The target was a type II toxin-antitoxin system RelE/ParE family toxin from Bacillaceae, possibly a single domain of it: MAKKLFKLPFTQHVVHTQEVDDELSTITSKDSQNDFAEIIKDLDDFGTDMDFHRSKKQIKSLREGWWEIRVKQGGVYWRILFRKISRKKHPAEYGLVYMFRKKQNQITQKEWNKANKIAKREGWL

The starting antibody Fv, with heavy (HC) and light (LC) chains each numbered sequentially, was: VH: EVKLLESGPGLVAPSESLSITCTISGFSLTEYVVSWIRQPPGKGLEWLGVILPSSFKYFNSLFKSRLSITRDNSKSQVFLEMDSLQTDDTAMYYCAKLNEDDVMMYWGQGTSVTVSS VL: EIVMTQSPKFMSTSIGDRVNITCKATQNVENAVTWYQQKPGQSPQALIFLASTRATGVPARFTGSGSGTDFTLTINNVKSEDLADYFCLQNYGVNPTFGSGTKLEIK

Here is the predicted structure of the unmutated complex.
């Protein structure tokens, strides 16, 4: 079953999946909500321009065309795995695939498996 | 027909809290974004924040420490709360529905709030 | 924060005139500018969005132009019902911001 795509209001280049939308809805702290919105907006404005992102260290290139957004708020480490979207059927340039709380130093195979399943469903691999 | 209607206290003492209810009809809060805006007397408009269909929220950074937005889908209502009011928080307060282009296309009539002792 | 500098603050004009109202953004906002009209005692109403697209029901005498940092609302053949405050808004950033407004009076 195809999932609906979402975006934050006042953005032009970033969409996100139902899974990311569900996880964002669990964020209740006002500071956390604004931090996530600002980081997603920075991606929307500047894409993966590492000259912009270098000093803030908010995004990182990973393996096989994967990227991550990194957020620390209230002692919790969050990750959003995302991909550059190159298909003409997707007017947005970036797709946020999977959001999770990081519990280990590395992204686990379970987290990779879930991200790959979601990205494959959306045709973003 | 899309409609929004704000209801608030009218007069609030300084340092107290403000609570405004936006009652909507003609659309679903689980499908469309609602935005809050205010207008001090004789001045321009200030965007306050949004609530998304998912219940995700974000706020104007100037006001975020004092703002809360909640909703009750079963009552078709969105709530704005603002703490620690001062006289310069006197304004007309509006709720609005965004369209698919992020335009605040449908506005309520507004509710006037005066902060005075 | 993206600042929208709107001018003029006040304009008095005659029926039939052509009026230009400008907004300048402190950074590139692409075409993410909306123009609002607020008649006395009313809530704002969208006139133009995406810099140049008229909202449904808006007369053709209202036009919008510009991109990037410089934007103009033009009112051709001004009518008495155009007495209002006019505001630009950028919705490019997470924090949308309004211009300070232009009060249009009709002589």
């Amino acid at each position: 079953m195809a999932k609906k795509l979402f975006k934050l209001p006042f953005t032009q280049h970033v969409v996100h999946t139902q899974e990311v939308d569900d996880e964002l809805s669990t964020i209740t702290s006002k500071d956390s909500q604004n931090d996530f919105a600002e980081i997603i907006k920075d991606l929307d404005d500047f894409g993966t321009d590492m000259d912009f992102h270098r000093s803030k260290k908010q995004i990182k290139s990973l393996r096989e065309g994967w990227w991550e957004i990194r957020v620390k708020q209230g002692g919790v480490y969050w990750r959003i795995l995302f991909r550059k979207i190159s298909r003409k059927k997707h007017p947005a340039e970036y797709g946020l695939v999977y959001m999770f709380r990081k519990k280990q130093n590395q992204i686990t195979q379970k987290e990779w498996n879930k991200a790959n399943k979601i990205a494959k469903r959306e045709g973003w691999l | 027909e899309v409609k929004l209607l704000e209801s608030g206290p009218g007069l609030v003492a300084p340092s107290e809290s403000l609570s405004i209810t936006c009652t909507i009809s003609g659309f679903s809060l689980t499908e469309y974004v609602v935005s809050w805006i205010r207008q001090p007397p004789g001045k321009g408009l200030e965007w306050l924040g949004v609530i998304l269909p998912s219940s995700f929220k974000y706020f104007n950074s100037l006001f975020k420490s004092r703002l809360s937005i909640t909703r009750d889908n079963s009552k078709s209502q969105v709530f704005l709360e603002m703490d620690s009011l001062q006289t310069d928080d006197t304004a007309m307060y509006y709720c609005a529905k965004l369209n698919e282009d992020d335009v605040m296309m449908y506005w309520g009539q507004g509710t006037s709030v005066t902060v005075s002792s | 924060e993206i600042v929208m500098t709107q001018s003029p603050k006040f304009m008095s004009t005659s029926i039939g005139d052509r009026v230009n109202i400008t907004c300048k953004a402190t950074q590139n906002v692409e075409n993410a500018v909306t123009w609002y009209q607020q008649k006395p005692g009313q809530s704002p109403q969208a006139l133009i969005f995406l810099a140049s697209t008229r909202a449904t029901g808006v007369p053709a005498r209202f036009t919008g132009s510009g991109s990037g940092t410089d934007f103009t609302l033009t009112i051709n053949n001004v009518k008495s019902e155009d007495l209002a405050d006019y505001f630009c808004l950028q919705n490019y950033g997470v924090n949308p911001t309004f211009g300070s407004g232009t009060k249009l009076e009709i002589k």

All structures and outcomes reflected how a predictive model saw the interface, and none came from an experiment.

Step 1 put aspartate in place of HC Ser54, a CDR-H2 residue that only grazed the target's Asp21 and Ser25. Predicted binding was weaker, and the starting design remained the template. The aspartate rested against both residues, bringing its negative charge close to that of Asp21, so repulsion was the likely cause.

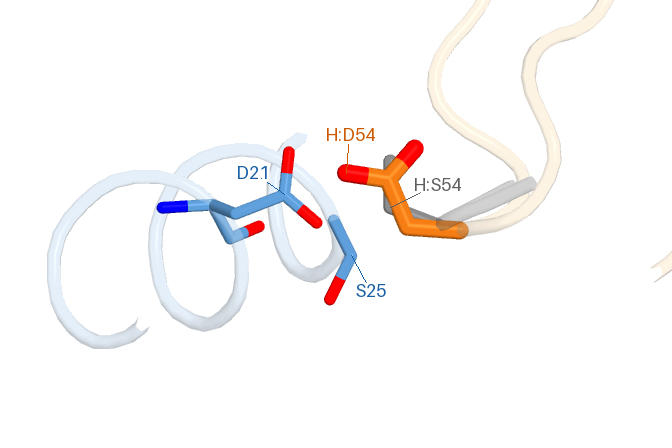
Aspartate in place of HC Ser54 near target Asp21 and Ser25, with the old side chain gray, the new one orange and target residues blue. In every panel, a dashed line is a polar contact in that particular model; the text follows the consensus of the predictions, so the two can differ.

Step 2 tried histidine in place of HC Phe56, which lay against target Leu8, Leu24 and Gln33. The mutation was expected to hurt greatly and was dropped. Histidine hydrogen-bonded to the Leu24 backbone and still met Gln33, but no longer packed against either leucine. A smaller, more polar ring probably made a poor cover for this largely hydrophobic patch.

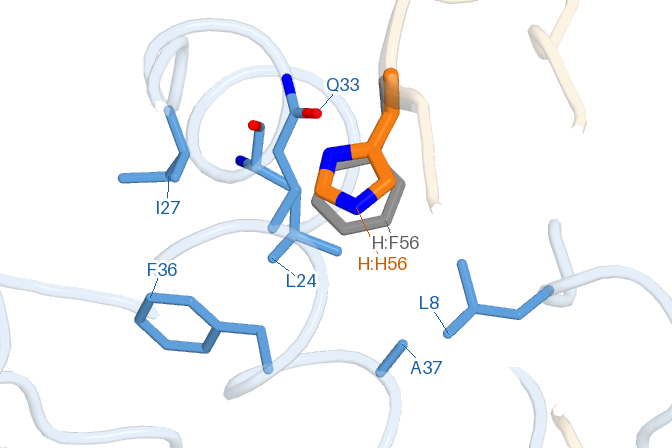
Histidine in place of HC Phe56, with target Leu8, Leu24, Gln33 and Phe36.

Step 3 introduced tryptophan in place of HC Tyr58, also in CDR-H2. The tyrosine had touched target Pro9 and Ala37 and hydrogen-bonded to the Pro9 backbone. Predicted binding was stronger, and this design became the template. Tryptophan gave up the hydrogen bond but spread across Leu8, Pro9, Phe10, Asn34 and Ala37, spanning a target loop and a helix. The broader packing apparently outweighed both the missing bond and the contacts that HC Trp47 lost with Phe10 and HC Leu98 with Pro9.

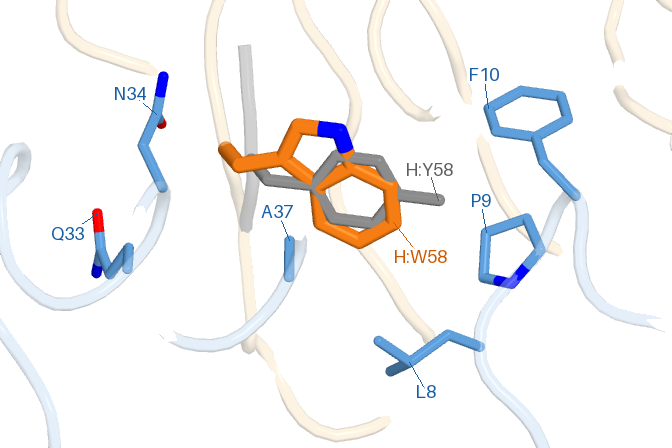
Tryptophan in place of HC Tyr58, with target Leu8, Pro9, Phe10, Asn34 and Ala37.

In step 4, arginine went in place of HC Phe56, the ring lying on target Leu8, Leu24 and Gln33. Much weaker predicted binding left the template as it was. Arginine formed a salt bridge with Asp21 and lay along Leu24 and Ser25, without packing on Leu8 or Gln33. An exposed charge pair seemed to be poor compensation for a flat, nonpolar ring.

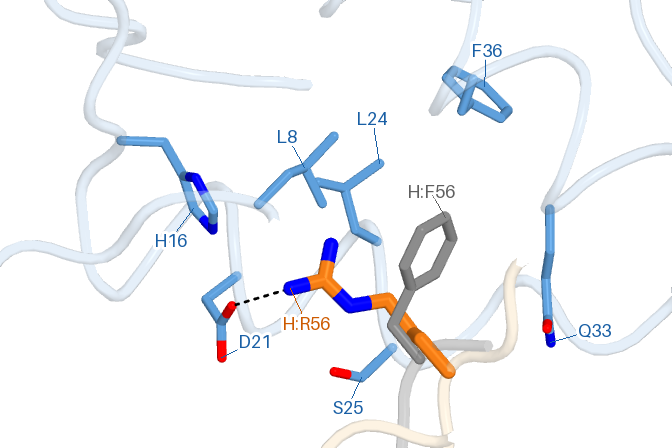
Arginine in place of HC Phe56, with target Leu8, Asp21, Leu24, Ser25 and Gln33.

Step 5 placed alanine in place of HC Leu52, a CDR-H2 side chain resting on target Pro9. This was expected to hurt and was not kept. Alanine made no lasting contact with the target, and the backbone hydrogen bond between HC Lys64 and target Lys30 also disappeared. A methyl group was probably too short to reach the proline ring.

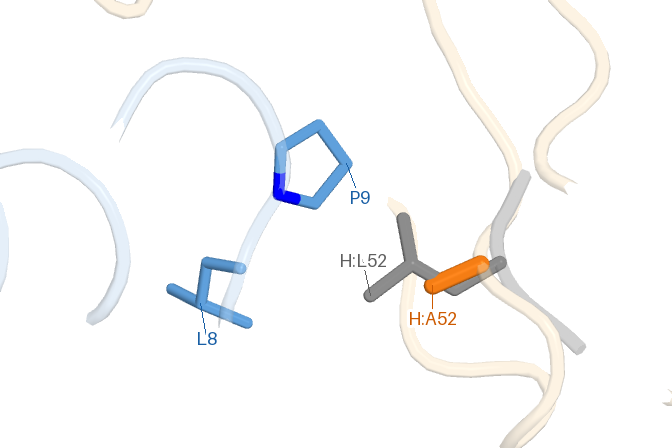
Alanine in place of HC Leu52, with target Leu8 and Pro9.

Step 6 combined phenylalanine in place of HC Lys57 with phenylalanine in place of LC Tyr92. The lysine had touched target Gln33. The tyrosine, in CDR-L3, had packed against and hydrogen-bonded with Lys41 and Asp45, the bond to Lys41 involving backbone. Predicted binding was weaker, so neither mutation was retained. HC Phe57 met Lys30 and Gln33 and made a backbone hydrogen bond with the latter, while LC Phe92 kept only the packing on Asp45. The framework residue HC Lys64 also lost its salt bridge to Asp31. Removing the tyrosine hydroxyl was a plausible cost, but the two mutations could not be judged separately.

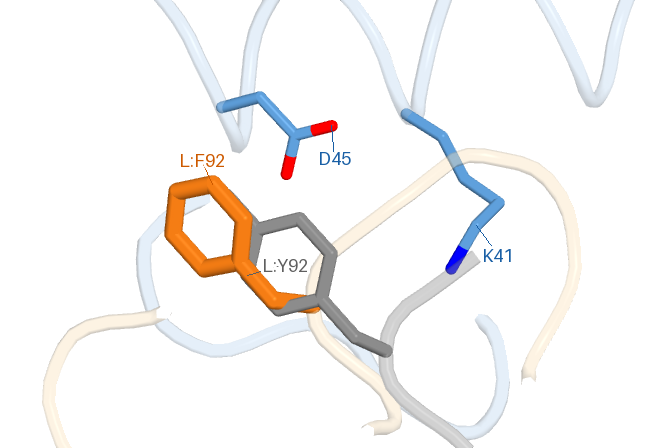
Phenylalanine in place of LC Tyr92, with target Lys41 and Asp45.

Step 7 paired valine in place of HC Phe56 with glutamate in place of HC Asp102. The phenylalanine had covered target Leu8, Leu24 and Gln33. The aspartate, in CDR-H3, had formed a salt bridge with Lys7, touched Pro9 and Phe10, and hydrogen-bonded to the Phe10 backbone. The pair was expected to hurt severely and was discarded. Valine reached only Leu24 and Ser25, whereas glutamate preserved both polar interactions but lost the packing on Phe10. Earlier results at HC position 56 made the missing ring a likely contributor, without clearing the longer acid.

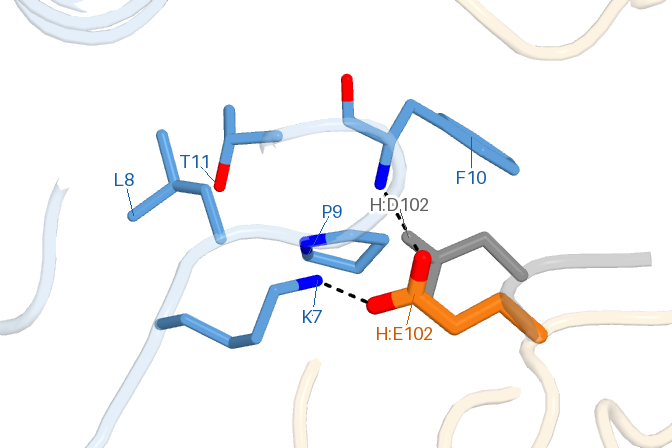
Glutamate in place of HC Asp102, with target Lys7, Pro9 and Phe10.

Step 8 brought tyrosine in place of HC Asp102, the partner of target Lys7, Pro9 and Phe10, and tryptophan in place of LC Tyr92, the partner of Lys41 and Asp45. Predicted binding was far weaker, and the template stood. HC Tyr102 packed against Lys7 and Pro9 and bonded to the Lys7 backbone, but the salt bridge and the bond to Phe10 were gone. LC Trp92 kept the backbone hydrogen bond with Lys41 and touched Asp45 without bonding to it. Both sites thus traded polar interactions for bulk, and either could have caused the decline.

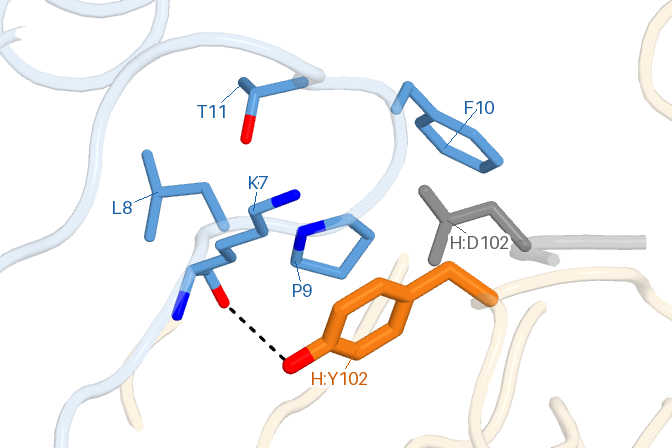
Tyrosine in place of HC Asp102, with target Lys7, Pro9 and Phe10.

Step 9 tested glutamate in place of LC Val94, which sat in CDR-L3 against target Ala37 and Lys41. The mutation was expected to hurt and was set aside. Instead of pairing with Lys41, glutamate lay against the similarly charged Glu38, and LC Tyr92 lost its hydrogen bond to Asp45. Repulsion and the loss of nonpolar packing on the helix probably both contributed.

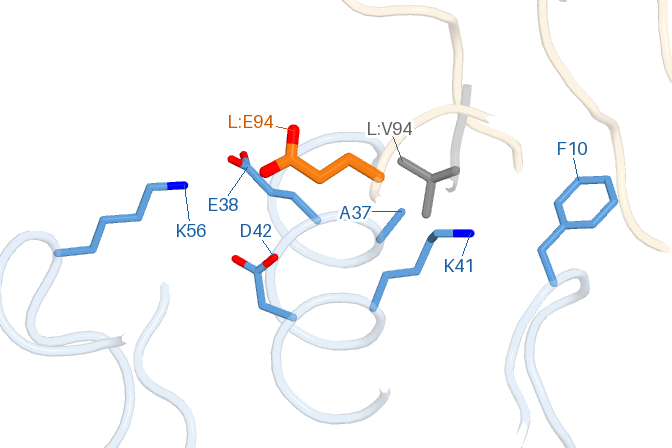
Glutamate in place of LC Val94, with target Ala37, Glu38 and Lys41.

Step 10 used alanine in place of HC Lys57, the CDR-H2 residue leaning on target Gln33. Predicted binding was stronger, making this the new template. Alanine hardly reached Gln33, and contact with Pro9 passed from HC Val33 to HC Leu98. These shifts did not explain the gain, although they suggested that the long, charged side chain had been dispensable.

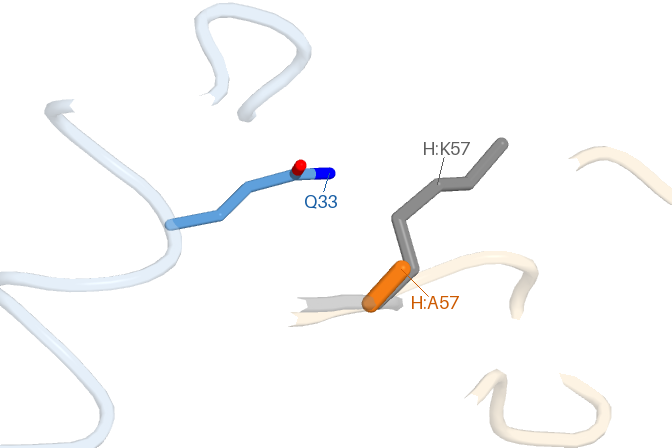
Alanine in place of HC Lys57, with target Gln33.

Step 11 joined glycine in place of HC Ser54, which skimmed target Asp21 and Ser25, with arginine in place of HC Leu98, which lay in CDR-H3 against Pro9 and Phe10. Together they were expected to hurt badly, and neither was carried forward. Glycine made a backbone hydrogen bond with Ser25, and arginine still touched Pro9 and Phe10, so the contacts alone revealed little. An unpaired charge beside nonpolar rings could have been costly, as could the extra flexibility of glycine.

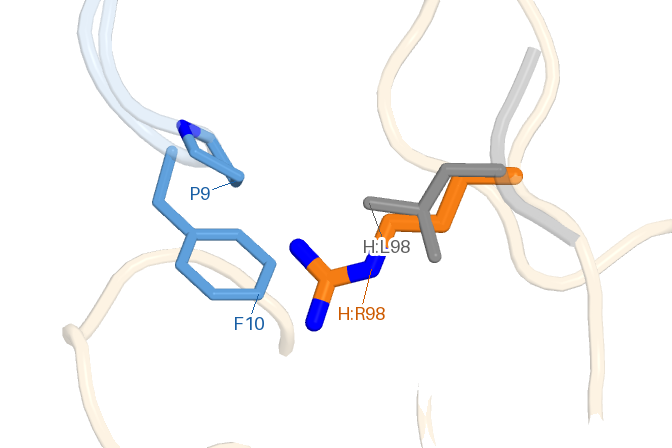
Arginine in place of HC Leu98, with target Pro9 and Phe10.

In step 12, isoleucine was tried in place of HC Phe56, which still rested on target Leu8, Leu24 and Gln33. Predicted binding was much weaker, and the phenylalanine stayed. Isoleucine touched Leu24, Ser25 and Gln33, while HC Lys64 lost its packing on Lys30 and Asn34. Hydrophobicity alone appeared insufficient: taken with the other replacements, this pointed to a need for the size and flat shape of the phenyl ring.

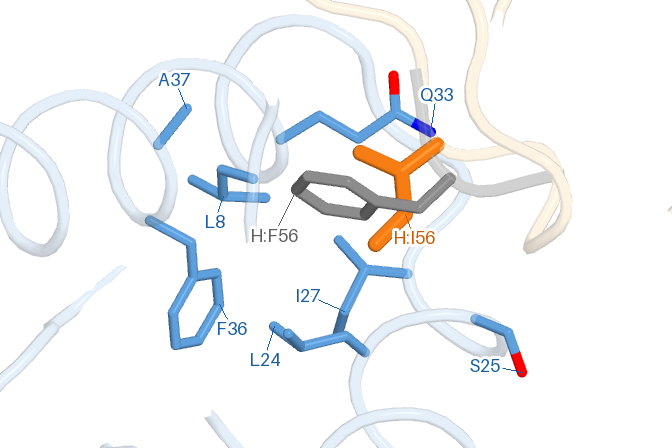
Isoleucine in place of HC Phe56, with target Leu8, Leu24, Ser25 and Gln33.

Step 13 combined asparagine in place of HC Ser54, at the fringe of target Asp21 and Ser25, with isoleucine in place of LC Val94, which in this template touched Lys41. The pair was expected to help, and both mutations entered the template. Asparagine hydrogen-bonded to the side chain and backbone of Asp21 and packed against it and Ser25. Isoleucine extended over Ala37, Glu38 and Lys41. A neutral hydrogen-bond donor and a larger nonpolar group each plausibly suited its site, but their shares of the gain were unresolved. HC Phe56 lost contact with Leu8, which suggested that this particular contact was not what made the ring important.

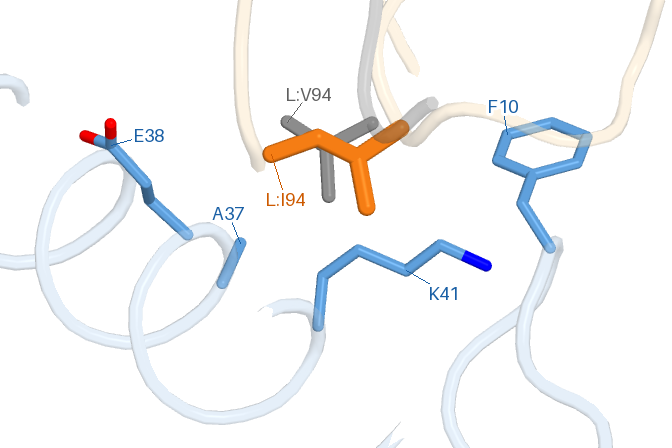
Isoleucine in place of LC Val94, with target Ala37, Glu38 and Lys41.

Step 14 set isoleucine in place of HC Leu52, the side chain on target Pro9. Predicted binding was essentially unchanged, and the template kept its leucine. Isoleucine maintained the Pro9 contact, although HC Lys64 lost its backbone hydrogen bond with Lys30. Given the alanine result, nonpolar reach seemed to matter here more than branching.

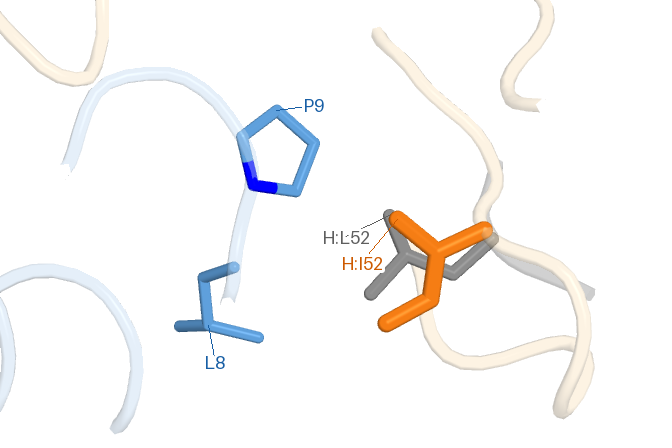
Isoleucine in place of HC Leu52, with target Leu8 and Pro9.

Step 15 put aspartate in place of HC Asn54, which hydrogen-bonded to target Asp21 and touched Ser25. The mutation was expected to hurt greatly and was not adopted. Aspartate still touched Ser25 but lost the bonds to Asp21 and brought a like charge near it. Because the two side chains were nearly the same shape, the likely cause was the exchange of a hydrogen-bond donor for a repelling charge, consistent with step 1.

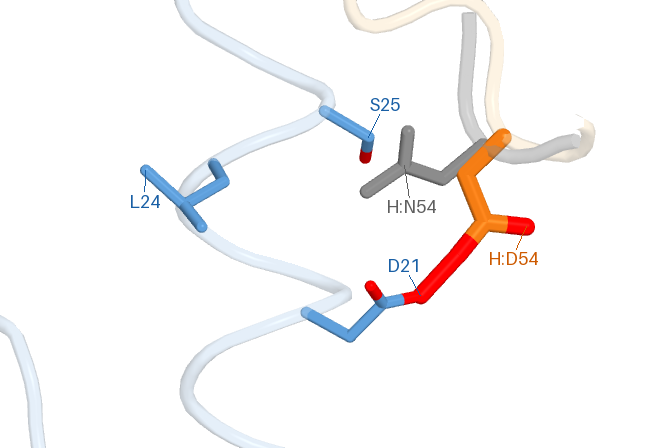
Aspartate in place of HC Asn54, with target Asp21, Leu24 and Ser25.

The best design overall came from step 13 and carried HC Asn54, HC Ala57, HC Trp58 and LC Ile94. Its predicted binding was far stronger than that of the starting design, and its interface was modelled with confidence. Its sequence was: VH: EVKLLESGPGLVAPSESLSITCTISGFSLTEYVVSWIRQPPGKGLEWLGVILPNSFAWFNSLFKSRLSITRDNSKSQVFLEMDSLQTDDTAMYYCAKLNEDDVMMYWGQGTSVTVSS VL: EIVMTQSPKFMSTSIGDRVNITCKATQNVENAVTWYQQKPGQSPQALIFLASTRATGVPARFTGSGSGTDFTLTINNVKSEDLADYFCLQNYGINPTFGSGTKLEIK

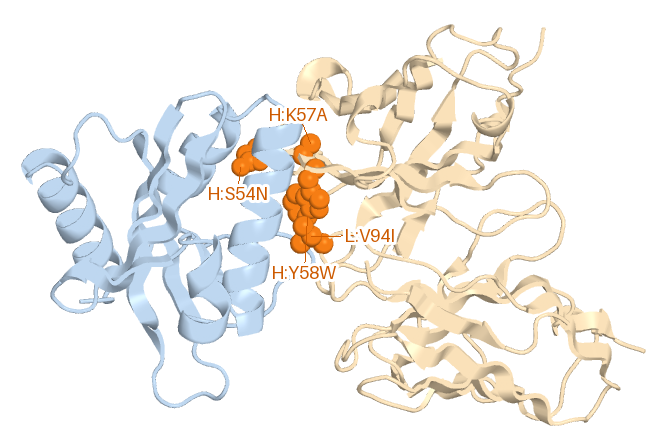
The whole final complex, with the target pale blue, the binder pale orange and side chains that differ from the start as orange spheres.

The predictions favored a nonpolar center around the target's Pro9 and Phe10, built from tryptophan at HC 58 and leucine or isoleucine at HC 52, with HC Val33, HC Leu98 and LC Pro96 alongside. They favored phenylalanine at HC 56, which ended up against target Leu24, Ile27, Gln33 and Phe36. Isoleucine at LC 94 fitted along Ala37, Glu38 and Lys41, and alanine was preferred to lysine at HC 57.

Around that center, the favored design offered the neutral amide of HC Asn54 to target Asp21, the short acid of HC Asp102 to Lys7 and the Phe10 backbone, and LC Tyr92 to Lys41 and Asp45. HC Lys64, never mutated, paired with Asp31. The evidence for HC Leu98, HC Asp102 and LC Tyr92 was less direct, as they were changed only in combination. The predictions argued against acids facing target Asp21 or Glu38, against shortening HC Leu52 to alanine, and against every tested replacement of HC Phe56, even those that gained a hydrogen bond or salt bridge.